Side-chain swaps in a minibinder against a C-type lectin domain

Target, a C-type lectin domain-containing protein from Characiphysae: MRDQIQTEKEKLQNKLSNIAEEFKNPEWISFRSSLYYMSAEEKDWIQSRDDCRNRGADLVIIKSREEQDFIEMLRRGNRAWIGLSDQTTEGTWKWVDGTALTTDFWWSREPNNFNGNEDCVVTGYNPDDGRPVISILNTWNDDSCVSRSFWICEKNFPF

Starting minibinder, 83 residues: QPFQFEGVDDADTEFYVNQLRRIYDRYNGDDDDDDLGGPTLEELFEMFQDYLEDNPGLSPDQAMLAFMSQQYDRAERRRRERQ

Here is the predicted structure of the unmutated complex.
Amino acid sequence: MRDQIQTEKEKLQNKLSNIAEEFKNPEWISFRSSLYYMSAEEKDWIQSRDDCRNRGADLVIIKSREEQDFIEMLRRGNRAWIGLSDQTTEGTWKWVDGTALTTDFWWSREPNNFNGNEDCVVTGYNPDDGRPVISILNTWNDDSCVSRSFWICEKNFPF
Amino acid sequence: QPFQFEGVDDADTEFYVNQLRRIYDRYNGDDDDDDLGGPTLEELFEMFQDYLEDNPGLSPDQAMLAFMSQQYDRAERRRRERQ
């Protein structure tokens, strides 16, 4: 019993230390009323979303040109998942908070094929030819949700 | 003369200059108004250099993200004042 209690105390102390270090971590960057995290690894869209939610956030929602410009700086040239998909209702784009797409920054006038495919949105990458999208503003493309990409999390500013 | 930032590798300098171009566009390239009141690209370069020197505890990426946020707020306030 005493040895088990000491072991559990050490586990809790390690968890608290890791949490405290995460709050000191400069990986969360503030912009306007939100904090943003750029991943250092690649995952599929669902795994990426799960990572954001485990951090108390969700995949980024982009609602303005200024936010789009900031995301483009933050990703540096790496393609990144954003919180937009048509997985809930095929052919209908929705953000991870359930709101419908309004302002968009698609690389082309037409997102790719909606027919029969569940698609997720990546910024900065054209999956058709594998090259980075080179544009000041219009960088979004749809890709299979099981593809691997970096991702960006967003959470409300904690104050 | 190519821009060079103190404390930033030459290979990264073009990346930061491209971010300053985004900021410049928010001041001057958003509308077809011919107002010349926003900072030039050269002025933005000097302002960012000063920002780096004033904030030595920030990495260049952290400094650019903060500077971009400040400049976008300033550009928006300026746009409202012109209307």
């Amino acid at each position: 019993m005493r040895d088990q209690i000491q072991t559990e105390k050490e586990k809790l102390q390690n968890k608290l230390s890791n949490i405290a270090e995460e709050f000191k971590n400069p990986e969360w960057i503030s912009f306007r009323s939100s904090l943003y995290y750029m991943s250092a690894e690649e995952k599929d869209w669902i795994q990426s979303r799960d990572d954001c939610r485990n951090r108390g956030a969700d995949l980024v929602i982009i609602k303005s040109r200024e936010e789009q410009d900031f995301i483009e700086m933050l990703r540096r040239g790496n393609r990144a998942w954003i919180g937009l998909s048509d997985q809930t209702t095929e052919g209908t784009w929705k953000w991870v908070d359930g709101t419908a797409l309004t302002t968009d920054f698609w690389w082309s006038r037409e997102p790719n094929n909606f027919n029969g495919n569940e698609d997720c949105v990546v910024t900065g990458y054209n999956p058709d030819d594998g090259r980075p999208v080179i544009s000041i503003l219009n960088t979004w493309n749809d890709d299979s949700c099981v593809s691997r990409s970096f991702w960006i999390c967003e959470k409300n500013f904690p104050f | 003369q190519p821009f060079q930032f103190e404390g930033v590798d030459d290979a990264d300098t073009e990346f930061y200059v491209n971010q300053l171009r985004r900021i410049y566009d928010r001041y001057n390239g958003d509308d077809d108004d011919d107002d010349l009141g926003g900072p030039t690209l050269e002025e933005l370069f000097e302002m960012f250099q000063d920002y780096l020197e004033d904030n030595p505890g920030l990495s260049p990426d952290q400094a650019m993200l903060a500077f971009m946020s400040q400049q976008y707020d300033r550009a928006e306030r300026r746009r409202r004042e012109r209307q």

The site centered on a target helix bearing R65, E66, D69, F70, E72, M73 and L74, flanked by strand residues I29, S30 and F31 and loop residues including P26, W28, R32, R76 and I136. The binder met it with helix 1, helix 3 and a loop, setting nonpolar side chains against the middle and charged ones around the rim. Nothing was measured: all structures and binding outcomes are computational predictions. Each mutant was built on, and compared with, the best design so far, called the current lead.

1. D30W was computed to be highly favorable. In the binder's loop, D30 had formed a salt bridge with target R65, whereas tryptophan lay against both R65 and E66. Binder R26 also moved clear of the like-charged R65. Covering the aliphatic stems of charged residues apparently outweighed the lost ion pair, and this mutant became the current lead.

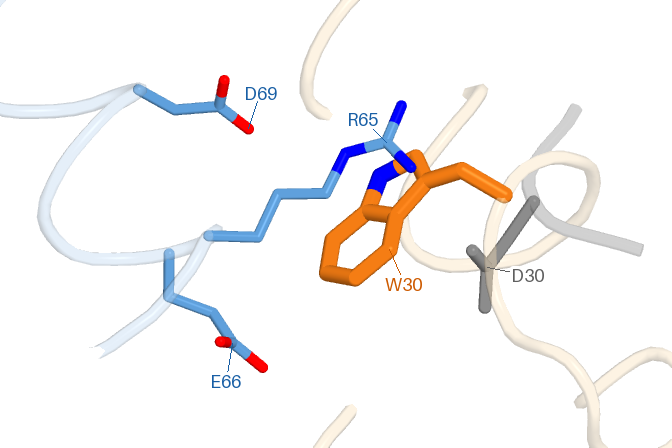
D30W beside target R65, E66 and D69, with the old side chain gray, the new one orange and target residues blue. Each close-up shows one of several predicted models, with close polar atoms joined by dashes; the text counts only contacts that most of the models share.

2. D61N was predicted to be strongly deleterious. The helix 3 aspartate had touched target M73 and paired with target R76. With the neutral amide, the binder could not be placed reliably, suggesting that the charge mattered.

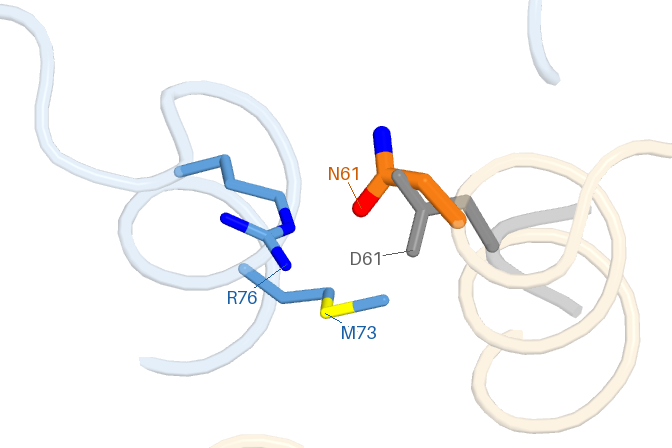
D61N with target M73 and R76.

3. R26H was expected to hurt badly. On helix 1, histidine still touched target E66, but a hydrogen bond replaced the arginine's salt bridge, and binder W30 lost touch with E66. A shorter, mostly neutral side chain seemed a poor partner for this carboxylate.

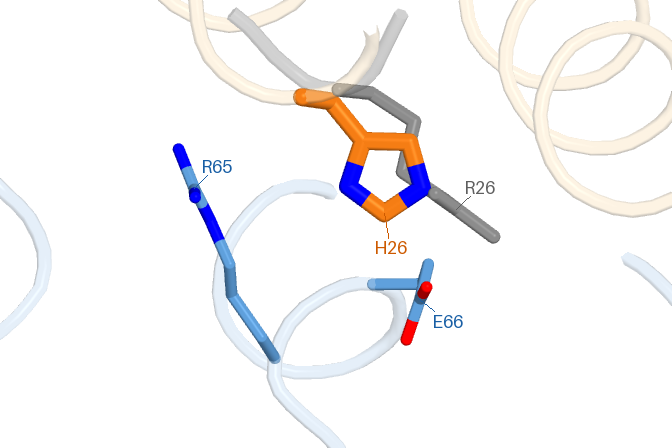
R26H near target R65 and E66.

4. Q62R with A66Q was expected to give a stronger binder. Neither helix 3 position had made steady contact before. R62 now hydrogen-bonded to the backbone of target P26 and W28 and rested against P26 and I29, while binder Q66 stayed unengaged. Arginine's reach is the likelier explanation, though neither swap was tested alone. Both entered the current lead.

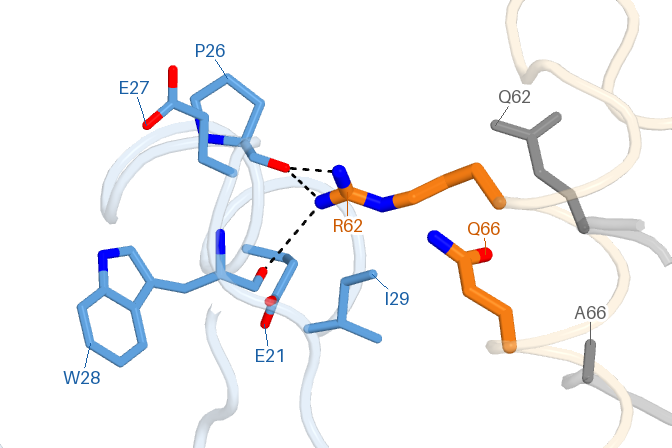
Q62R and A66Q, shown with target E21, P26, E27, W28 and I29.

5. Combining R26H and D61N was computed to be very unfavorable. Binder H26 and N61 kept hydrogen bonds to target E66 and R76, respectively, but both salt bridges were gone, and binder R62 slipped off target P26. As the single swaps had suggested, neutral partners seemed inadequate here.

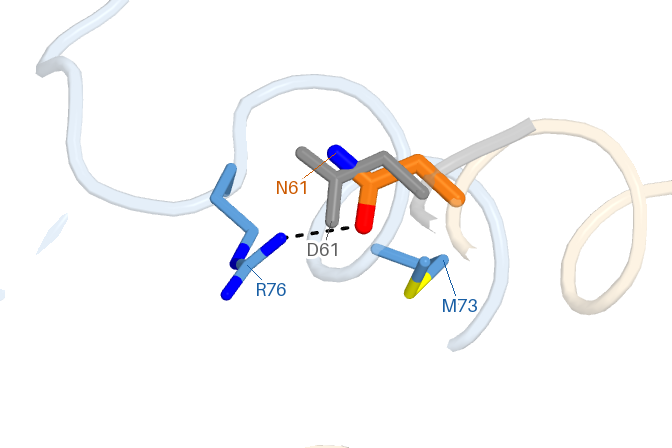
The D61N swap of this pair, with target M73 and R76.

6. Y16S with M68W was predicted to be severely deleterious. Y16 on helix 1 had only grazed target M73 and R76, while M68 on helix 3 had nestled against target F70 and M73. No dependable binding arrangement emerged. A rigid indole may have crowded that patch, but the serine's part could not be separated out.

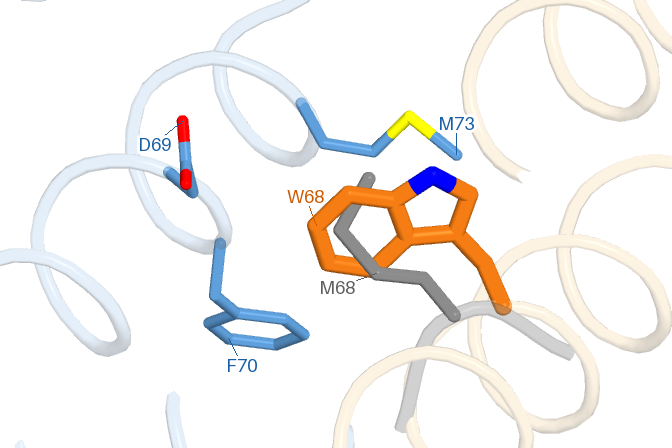
M68W facing target D69, F70 and M73.

7. L65V was expected to make a much weaker binder. Leucine on helix 3 had spanned target I29, F70, M73 and L74, and the shorter valine no longer reached L74. Binder W30 also lost its contacts, and a new salt bridge from binder R62 to target E22 did not compensate. The hydrophobic center was probably underfilled.

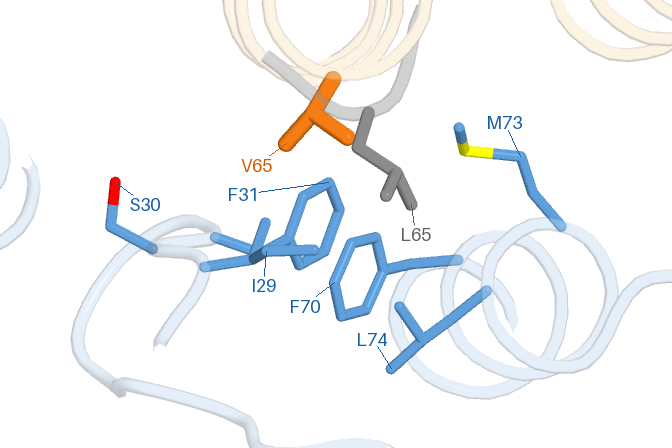
L65V among target I29, S30, F31, F70, M73 and L74.

8. The double charge reversal R26E and E76R was computed to be strongly unfavorable. Binder E26 gained a salt bridge to target R65 but faced the negative E66, its former partner. On helix 3, binder position 76 traded a like-charge neighbor, target E66, for another, target R32. Either repulsion could have contributed, as could binder W30 leaving E66.

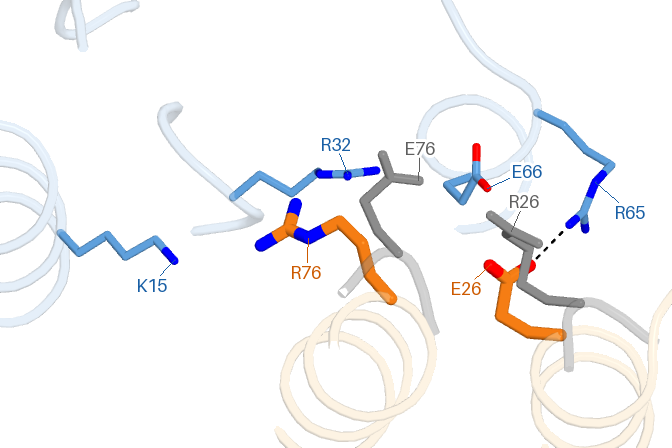
R26E and E76R with target K15, R32, R65 and E66.

9. R26H, retried alone on the current lead, was again expected to hurt greatly. The salt bridge to target E66 gave way to a hydrogen bond as before, but binder W30 kept its contacts. That pointed more directly to the missing positive charge.

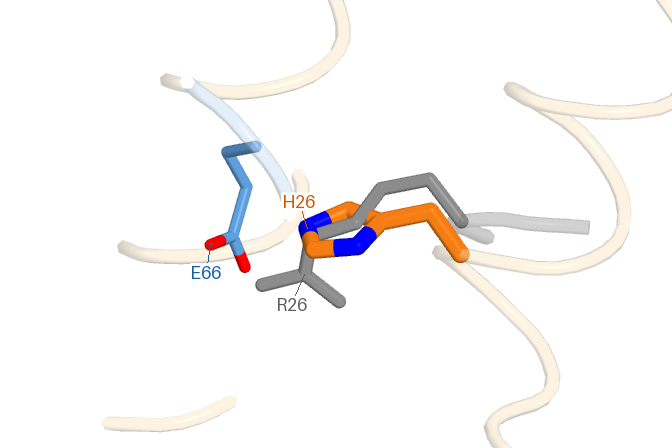
R26H opposite target E66.

10. F15W with S69N was predicted to be highly deleterious. F15 on helix 1 had lain across target M73 and R76, and S69 on helix 3 against target F31. The modelled complex was too uncertain to interpret. Both swaps added bulk, but neither could be blamed individually.

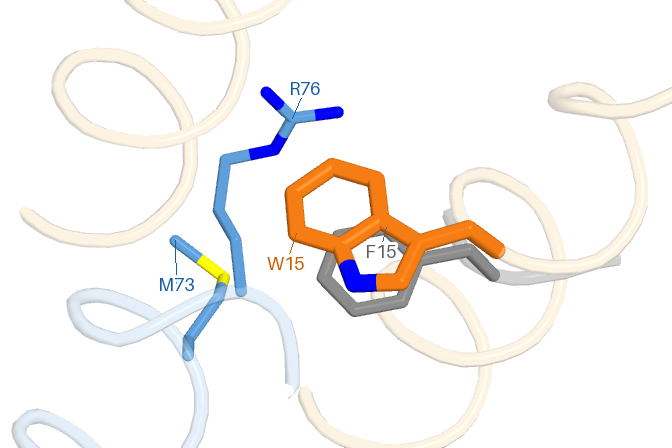
F15W beside target M73 and R76.

11. S69D with E76L was expected to yield a far weaker binder. Leucine removed the binder charge that had sat near target E66, while aspartate put a charge where serine had touched target F31. No trustworthy placement resulted. A carboxylate beside an aromatic face may have been costly, although the pairing left the cause open.

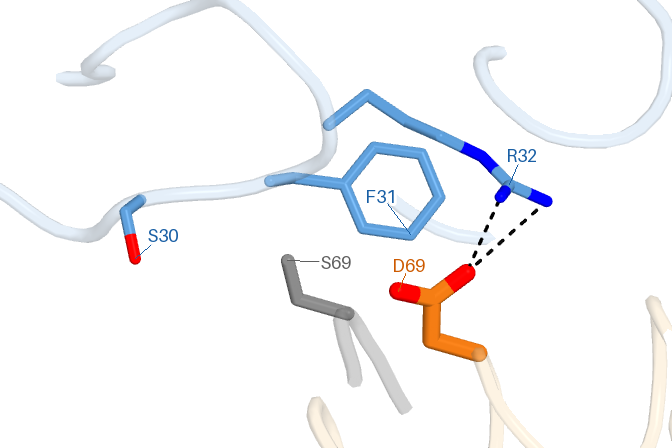
S69D near target S30, F31 and R32.

12. W30Y was computed to be very unfavorable. The smaller ring in the binder's loop still touched target R65 but no longer covered E66. Aromatic character alone seemed insufficient without the breadth of the indole.

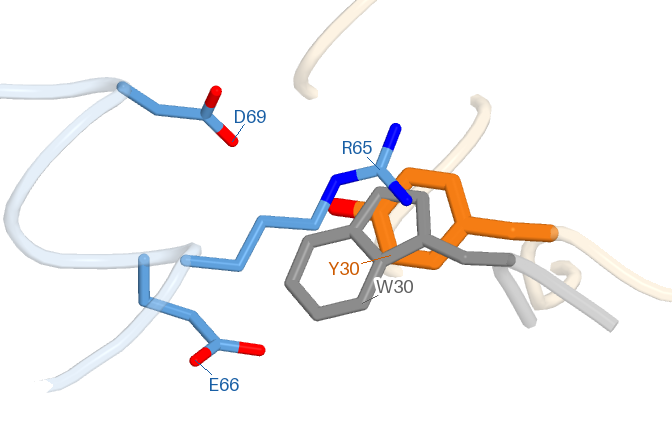
W30Y with target R65, E66 and D69.

13. W30D with R77E was expected to hurt severely. The restored loop aspartate found no steady partner, losing tryptophan's hold on target R65 and E66, and binder R26 drifted back toward the like-charged R65. Binder position 77 made no lasting contact in either form. Given the first mutant, losing tryptophan was the probable cause.

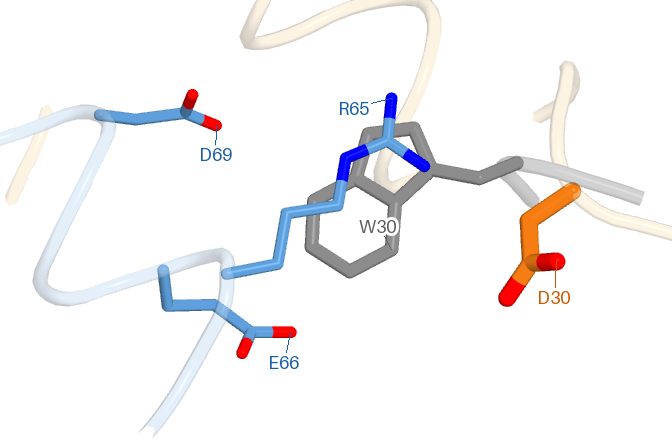
W30D alongside target R65, E66 and D69.

14. D61N, alone on the current lead, was once more predicted to be strongly deleterious. Where aspartate had paired with target R76, asparagine left the binder without a reliable position. Since the two side chains are nearly the same size, charge was the likely difference.

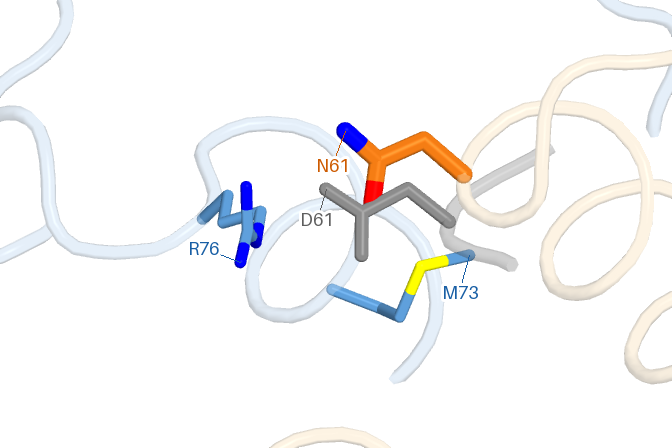
D61N next to target M73 and R76.

15. R22V with L65F was computed to be unfavorable. On helix 1, valine gave up arginine's salt bridge to target D69 and its hydrogen bond to the target I136 backbone. Phenylalanine kept all of leucine's partners, and helix 3 gained contacts nearby, but binder W30 came away from the target. Either lost polar bonds or a shift caused by the bulkier ring could have been responsible.

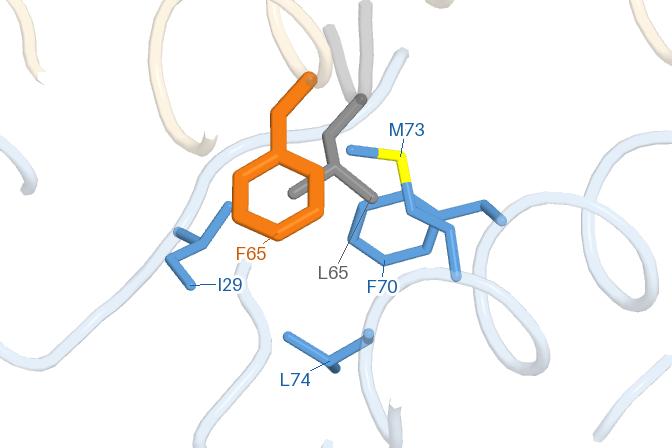
L65F among target I29, F70, M73 and L74.

16. Q19G was predicted to be highly beneficial. The helix 1 glutamine had leaned on target M73, which glycine scarcely touched. Binder R22 now reached M73 and binder M68 met target D69, while binder D61 and M64 left M73 and binder R62 left target I29. Removing the side chain may have let its neighbors settle, though these mixed changes did not clearly explain the gain. This mutant became the current lead.

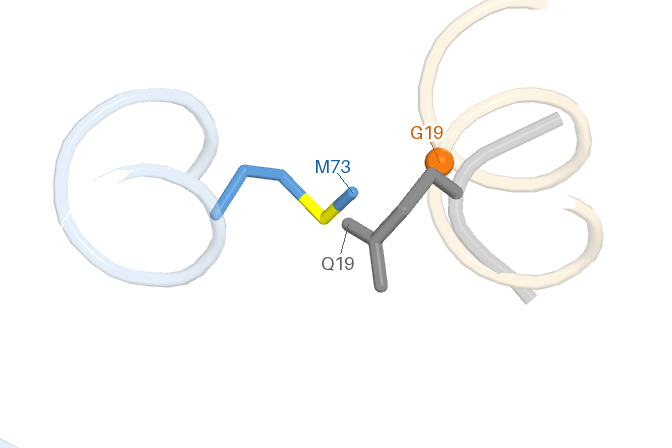
Q19G opposite target M73.

17. Y72W was expected to produce a weaker binder. The helix 3 tyrosine had touched target F31, E66 and D69 and hydrogen-bonded to D69. Tryptophan added contact with target F70 but lost that bond, suggesting that the hydroxyl was worth more than extra surface.

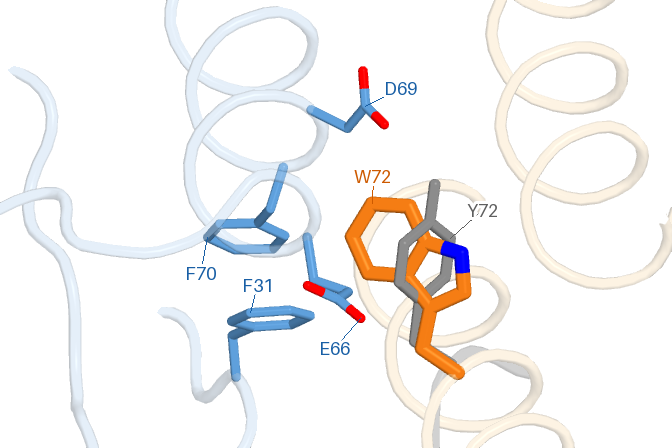
Y72W with target F31, E66, D69 and F70.

18. L65I was computed to be unfavorable. Isoleucine kept target I29, F70 and L74 but lost M73, although binder R62 regained I29. Like valine, it branches next to the backbone, and it apparently could not span the patch as leucine did.

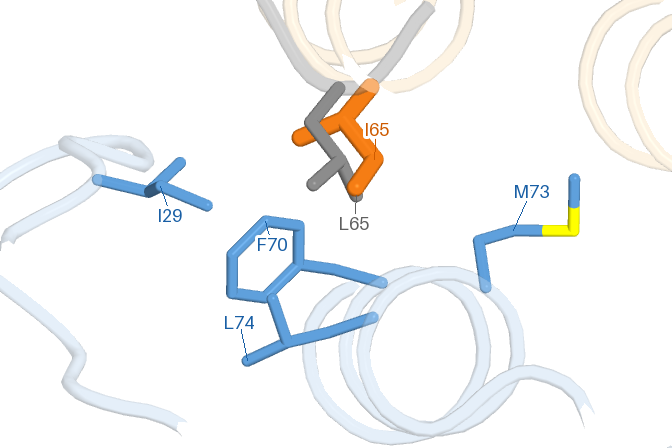
L65I among target I29, F70, M73 and L74.

The best design was mutant 16, carrying Q19G, D30W, Q62R and A66Q. It had a confidently modelled interface and was expected to be a much stronger binder than the starting design.

Final sequence: QPFQFEGVDDADTEFYVNGLRRIYDRYNGWDDDDDLGGPTLEELFEMFQDYLEDNPGLSPDRAMLQFMSQQYDRAERRRRERQ

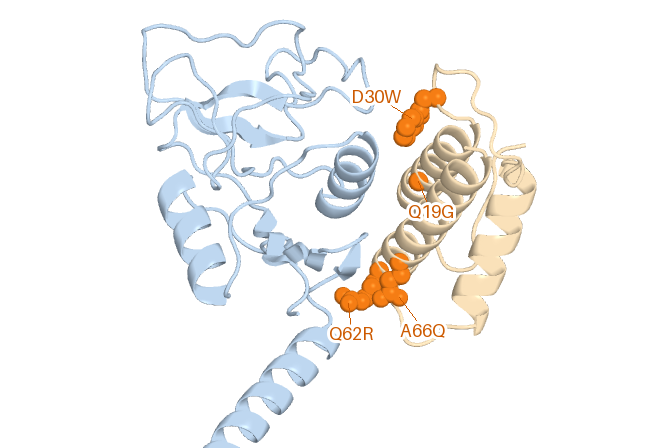
The whole final complex, with the target pale blue, the binder pale orange and side chains that differ from the start as orange spheres.

The predictions favored a closely fitted hydrophobic center, with leucine at binder position 65 spanning target I29, F70, M73 and L74, supported by binder M68 and F15. At the rim they favored full charges: binder D61 against target R76 and binder R26 against target E66. Binder D12 and R22 also held salt bridges, to target R76 and D69, though neither was tested alone. Elsewhere, the preferred binder residues were tryptophan at 30 to cover target R65 and E66, tyrosine at 72 to hydrogen-bond with target D69, glycine at 19 beside target M73, and probably arginine at 62 to reach the backbone of target P26 and W28.

The predictions argued against neutralizing binder positions 26 or 61, placing beta-branched residues at 65, shrinking the ring at 30 or losing the hydroxyl at 72. Larger side chains at 15, 68 and 69 also appeared risky, but that evidence came only from paired swaps.